# Shaping a minibinder against an archaeal DUF371 protein

The target is a DUF371 domain-containing protein from Archaea.

Target sequence: MSREFITARGHPMIRATHPTTLMITKEDSVGQRGNCIIAVGADKGSLDLSDEIKEEIREGSKILLTLKTDEFEENVFAWGHPALTFTHKTDIVIRKSSFICPRTLGIRSNKGAADISREMVRHLQNTKSMVEISIEALPELNPIFKRQKNPNS

Starting binder: SVEKELRKLLKFFTEKQLQNIFNSFSEADLKELASKLSELKKVMSPKSFEEHSREAFAKFLKNN

Structure prediction before any mutation:
């Protein structure tokens, strides 16, 4: 099981209102169209993820993304996919849809930006807020379930 | 025992569900399952661990 750690910051213009997408960016600002942005000033984009975690996610592993501040924690689940390229210099995106682009870390997410608690979003609107982001490729349980004893066979 | 360990990890399942799980896998597979669930529990909140575990076992428990 591989882990990636990313440090980032809040920003007063974070709105986190996008219903299906959330984004972490190295950029320092949030424009009027940035309603998927939940953290800025990140130290990594999708390009910067380790080769080990990229490969595990390309194998289709379930992903746990955790956003942690001093007071709040948010967990996001998504799925990897073989078509993920991890080639964007500044951005990391998780989507409820199956759309893949160079920013995409995971698809079929259970959360977009709008699903992050409003208490956490208000905390992230302070410029001094720090957020630690962890990305984990989760162990596969499916092989064990395929080996189950069938009481009727 | 691996069954004792799995009861601790999967406290949110009923005893009937746990017995079904224990009867459906070899001891070796139960040990591997306990090991992988223990790893997941270390990195997840209790709420996320329960949600993940219920999703992972859903097809198995549905058929039983």

Every structure and binding outcome here is computed, and none is measured in an experiment.

## Binder helices 3 and 4

The first variant is E32→P + K36→Y + H52→F, with two mutations in binder helix 3 and one in helix 4. The starting design cannot be placed reliably on the target, so the old residues have no assignable partners. Predicted binding is reduced, and the placement stays uncertain. Proline lacks a backbone NH and may disturb helix 3, though no contacts support an explanation.

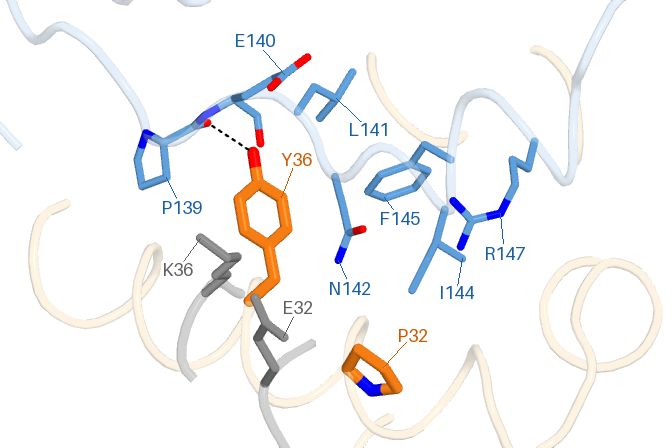
K36→Y + E32→P near target P139, L141, I144 and R147, with old side chains gray, new ones orange and target residues blue. Each close-up shows one of several predicted models, with close polar atoms joined by dashes; the description keeps to bonds found in a majority of the models.

L33→I + K36→I + S48→N also builds on the starting design, again at positions with unknown partners. Predicted binding is essentially unchanged. Two isoleucines in helix 3 and an asparagine in helix 4 do not settle the binder into place, and the starting design is kept.

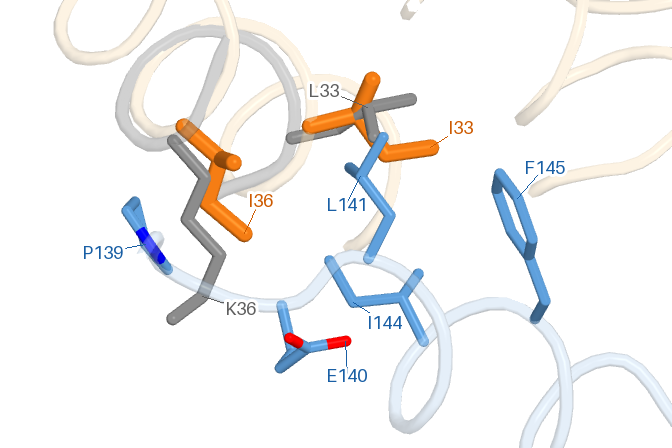
K36→I + L33→I near target P139, L141, I144 and F145.

K4→E + L33→I + A56→P alters binder helices 1, 3 and 4, likewise without known contacts. The combination is expected to hurt. No dependable binding mode emerges, and although proline could distort helix 4, its effect cannot be separated from the others.

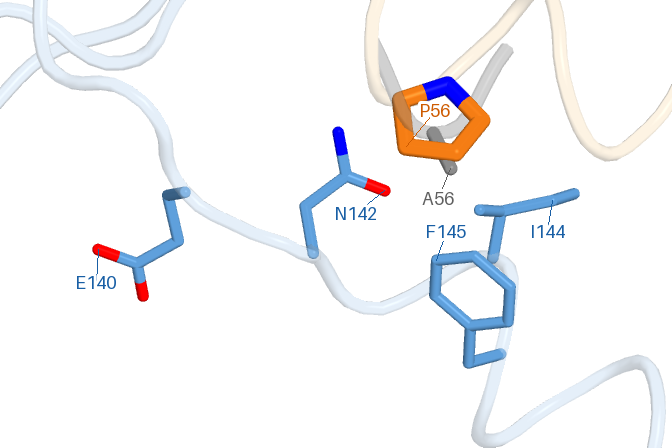
A56→P near target E140, N142, I144 and F145, with the old binder laid onto the new pose.

F25→Y + S48→A + H52→Y changes the loop before binder helix 3 and two sites in helix 4, none with established partners. This variant is expected to enhance affinity and becomes the best design so far.

The binder now has a well-defined position. Its Y25 rests against target I144, F145, R147 and Q148, its Y52 lies against target K62, F77, L138 and L141, and its A48 grazes target L64, E73, N75 and F77. The tyrosine rings plausibly anchor two partly hydrophobic patches while the small alanine lets helix 4 approach closely, but no single mutation can take the credit.

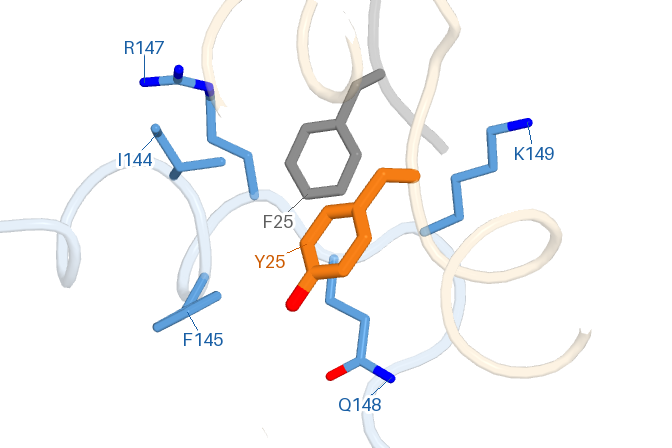
F25→Y beside target I144, F145, R147, Q148 and K149.

## Along helix 3, from target R147 to M1

In E32→Q + L40→M + A48→E, the outgoing binder E32 contacts target I144 and forms a salt bridge with R147. Binder L40 sits against target L138 and P139, and binder A48 skims the strand surface around target F77. Predicted binding is sharply reduced. The binder no longer has a reliable placement, perhaps because glutamine gives up a charge pair and glutamate brings bulk and charge to a close approach.

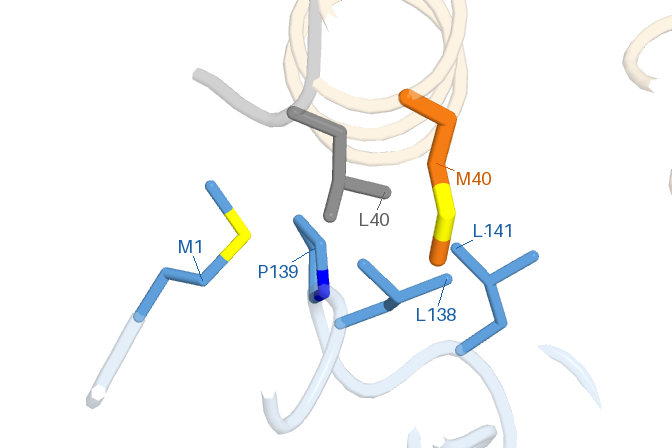
L40→M beside target M1, L138, P139 and L141.

Next comes D29→R + V43→D + A56→F. Binder D29 forms a salt bridge with target R147, binder V43 touches target M1 and makes a backbone hydrogen bond to R3, and binder A56 meets target F145. The variant is expected to reduce affinity greatly, and its position is too uncertain to assign contacts. Arginine may repel target R147, aspartate is a poor substitute in a nonpolar contact, and phenylalanine may crowd the space alanine occupies.

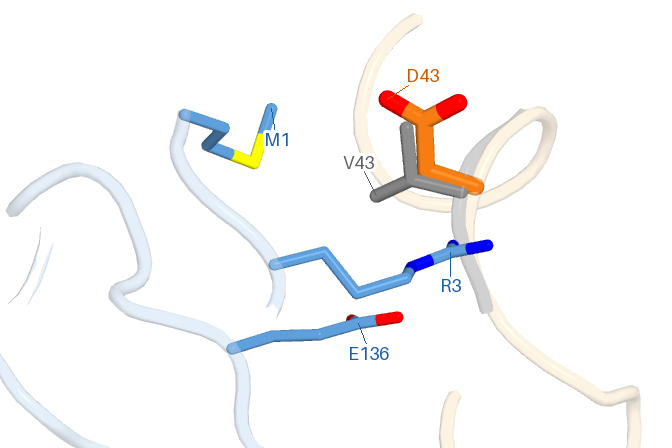
V43→D near target M1, R3 and E136, with the variant laid onto the earlier design's pose.

## The target's tail and the surface around P139

N23→R replaces a residue in binder helix 2 that only brushes target K149. Predicted binding stays about level, and the mutation is not kept. The arginine makes glancing contact with target K149, N150 and S153, probably too little to matter.

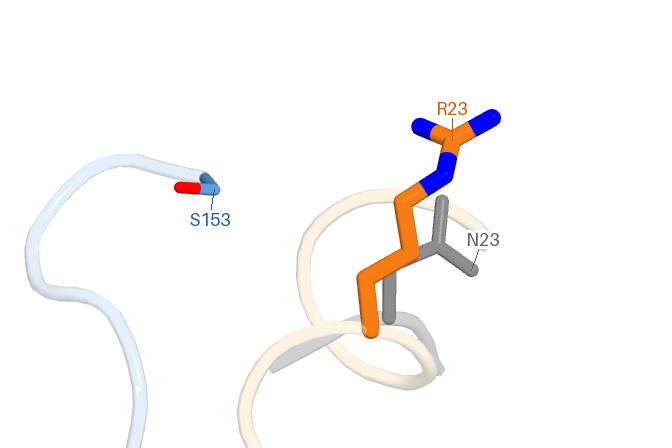
N23→R near target S153.

N23→R + E39→Y + L40→I pairs that mutation with two in helix 3, where binder E39 has no consistent partner and binder L40 contacts target L138 and P139. Predicted binding is improved, and all three mutations carry forward.

Binder Y39 lies against target M1, E136 and P139 and hydrogen-bonds to E136, while binder I40 keeps the P139 contact. Binder K36 gains contact with target P139 and a hydrogen bond to the E140 backbone, though it leaves I144. The contacts of binder L33 with target F145 and binder V43 with target M1 also disappear. Since N23→R is neutral alone and still only brushes target K149, the helix 3 pair is the likelier source of the gain.

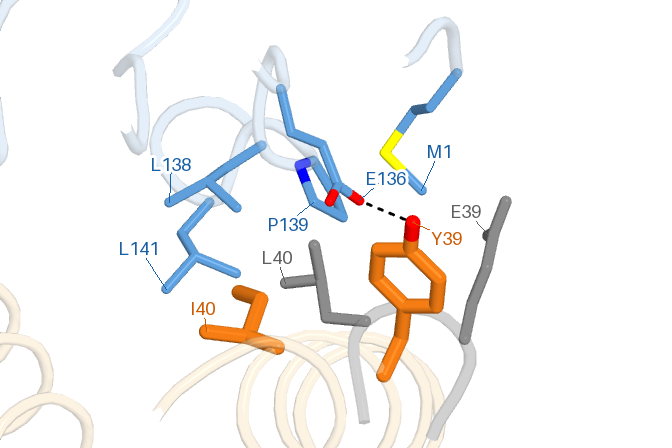
L40→I + E39→Y beside target M1, E136, L138 and P139.

E32→K + Y39→L + F60→Y replaces that new tyrosine, the glutamate paired with target R147, and a helix 4 phenylalanine resting on target Q148. These mutations are expected to hurt badly. Binder K32 and Y60 find no lasting partners, and binder L39 scarcely reaches target M1. New hydrogen bonds from binder S45 and K47 to target E73 apparently cannot offset the reversed charge and the lost ring contacts.

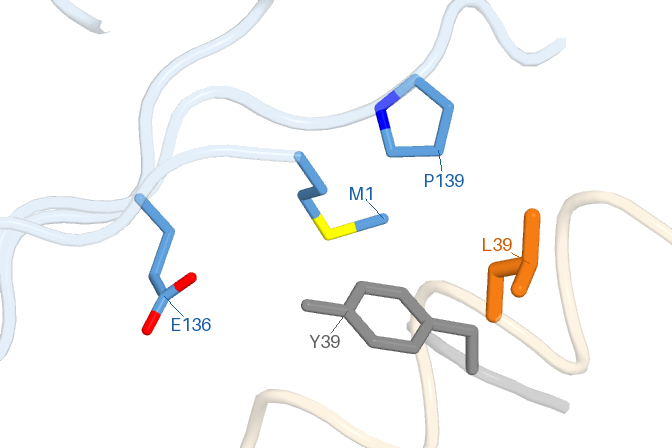
Y39→L beside target M1, E136 and P139.

K42→S shortens a side chain in binder helix 3 that has no persistent contact with the target. The mutation is expected to help and joins the best design so far. Serine makes no persistent contact either, so the contacts do not explain the gain.

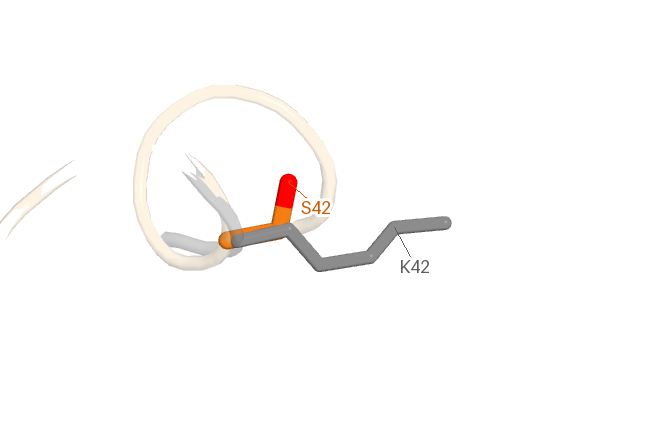
K42→S, with no target residue close enough to be drawn.

## The binder loops facing target F77 and F145

In R23→D + V43→K + M44→Y, binder R23 starts out grazing target K149, binder V43 rests on target L64, and the binder loop residue M44 spans target L64 and F77. Predicted affinity falls steeply, and the binder cannot be placed with confidence. A charged lysine and a rigid tyrosine may fit this hydrophobic strand surface less well than valine and flexible methionine.

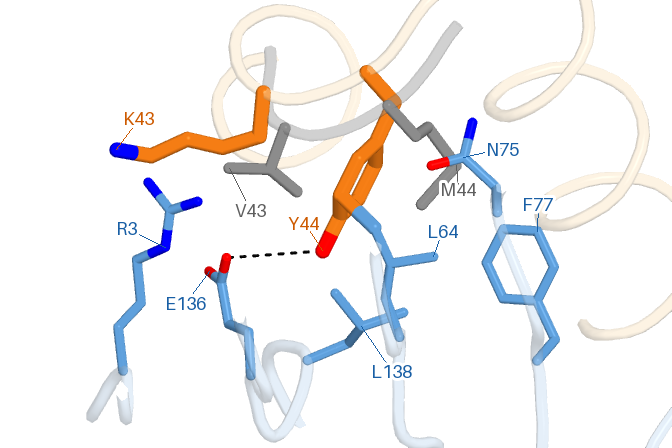
M44→Y + V43→K near target L64, N75, F77 and L138.

Y25→L + F57→Y + F60→S changes three aromatic binder residues. Y25 covers the target patch from I144 to Q148, while F57 and F60 in helix 4 meet target F145 and Q148, respectively. A large loss of affinity is predicted, with no clear binding mode remaining. Removing two rings and adding a hydroxyl to the third probably weakens packing around the target's helix.

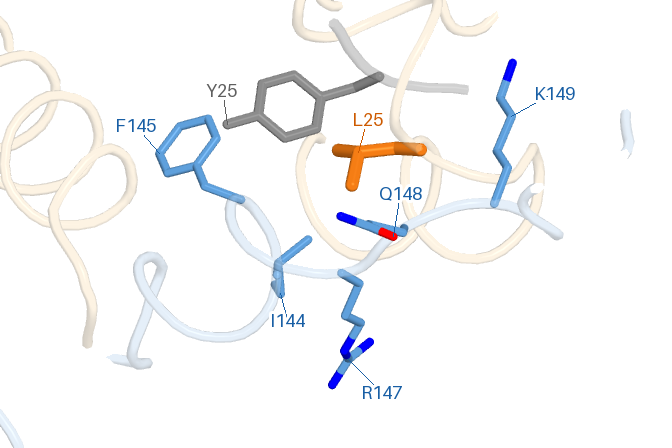
Y25→L beside target I144, F145, R147 and Q148.

Y25→F + M44→S + A48→Q alters the same tyrosine, the methionine on target L64 and F77, and the alanine now nestled against target N75 and F77. Predicted binding is greatly reduced, and the new contacts cannot be determined. Serine may leave the hydrophobic patch uncovered, and glutamine may be too large for its site. With those changes present, the variant cannot show whether the hydroxyl of binder Y25 matters.

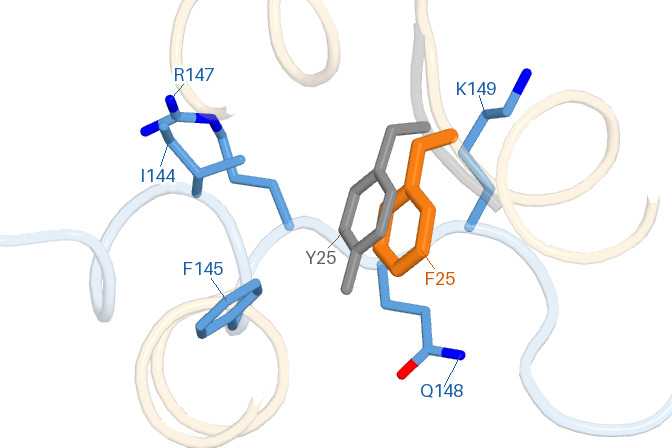
Y25→F near target I144, F145, R147 and Q148, with the variant laid onto the earlier design's pose.

## Around target E140 and L141

S24→T + Y25→T + K36→W again replaces binder Y25, along with two residues that bond to the target's main chain. Binder S24 touches target Q148 and shares a backbone-to-backbone hydrogen bond with K149. Binder K36 lies along target P139 and L141 and bonds to the E140 backbone. The variant is expected to reduce affinity substantially.

The binder shifts: its T24 loses steady contact, its T25 retains only target I144, and its W36 settles on target L141, N142 and F145. Binder Y39 also loses its hydrogen bond to target E136. The tryptophan's new contacts seem not to repay what is lost elsewhere.

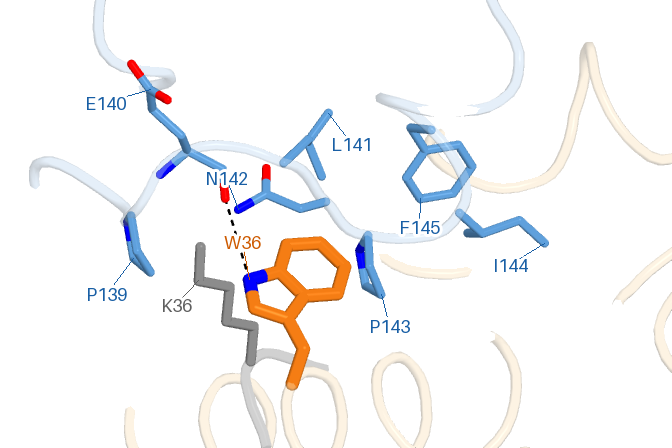
K36→W beside target P139, E140, L141, N142 and F145.

K36→S + Y39→Q + E55→Q involves the lysine bonded to target E140, the tyrosine bonded to target E136, and a helix 4 glutamate that forms a salt bridge with target K62. Predicted binding is much weaker, and the placement becomes unreliable. All three replacements can form hydrogen bonds, which suggests that polarity alone does not stand in for the original reach, ring surface and charge.

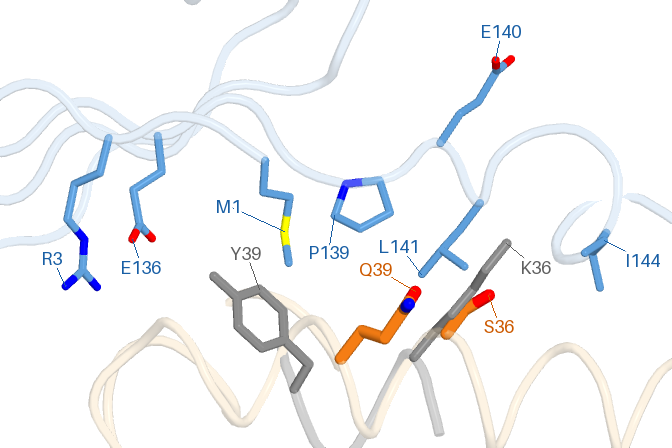
K36→S + Y39→Q near target M1, E136, P139, E140 and L141.

## The target strands carrying K62, L64 and F77

M44→I changes only the binder residue spanning target L64 and F77. It is expected to hurt. Isoleucine keeps L64 but loses F77, probably because its shorter, branched side chain lacks methionine's reach. The effects spread: binder K36 and Y39 lose their hydrogen bonds to target E140 and E136, while binder V43 and S45 gain bonds to target R3 and E73.

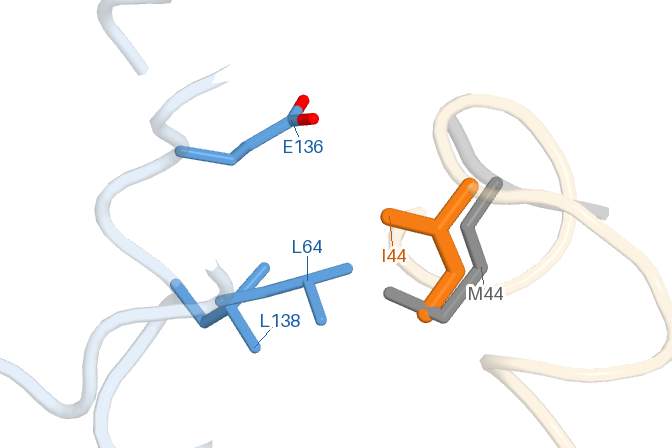
M44→I near target L64, E136 and L138, with the old binder laid onto the new pose.

R23→Q + A48→G + E55→L replaces the arginine near target K149, the alanine against target N75 and F77, and the glutamate paired with target K62. Predicted binding is strongly reduced. Binder Q23 still grazes target K149, but binder G48 only skims target N75 and F77, and binder L55 only skims target K62 and F77. The lost salt bridge, the missing methyl group and glycine's tendency to loosen helices could all contribute.

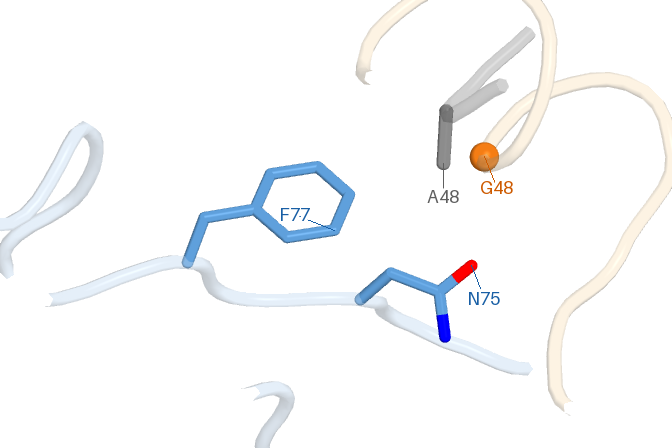
A48→G beside target N75 and F77.

## The whole interface

The best design overall carries N23→R + F25→Y + E39→Y + L40→I + K42→S + S48→A + H52→Y. Its predicted binding is far better than the starting design's, and its interface is modelled with confidence.

Final binder: SVEKELRKLLKFFTEKQLQNIFRSYSEADLKELASKLSYIKSVMSPKAFEEYSREAFAKFLKNN

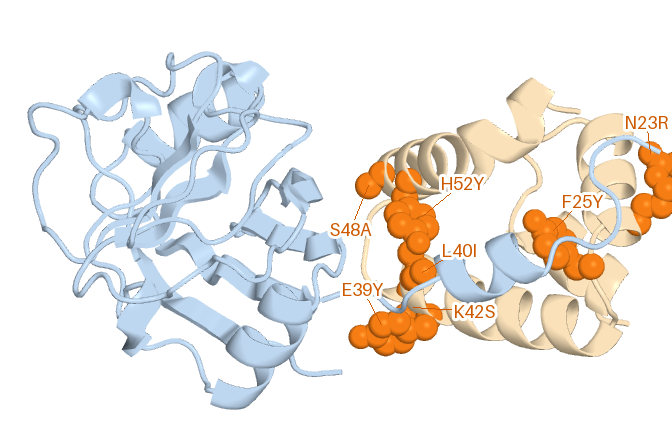
The final complex, with the target pale blue, the binder pale orange and side chains that differ from the start as orange spheres.

The predictions favor aromatic side chains spread across the interface: binder Y25 on target I144 to Q148, supported by binder F57 and F60; binder Y52 against target K62, F77, L138 and L141; and binder Y39 on target M1, E136 and P139. Over the target's strands, they favor nonpolar binder V43, long and flexible M44, and small A48.

The favored polar contacts pair binder D29 and E32 with target R147, binder E55 with target K62, and binder K36 with the backbone of target E140. Serine is preferred to lysine at binder position 42, for reasons the contacts leave open.

The predictions argue against removing or reversing those paired charges, trading the rings for smaller side chains, placing charge beside target L64, moving away from alanine at binder position 48, and putting proline within the binder's helices. Most of these preferences are inferred from mutations made together; only those at binder positions 42 and 44 rest on single changes.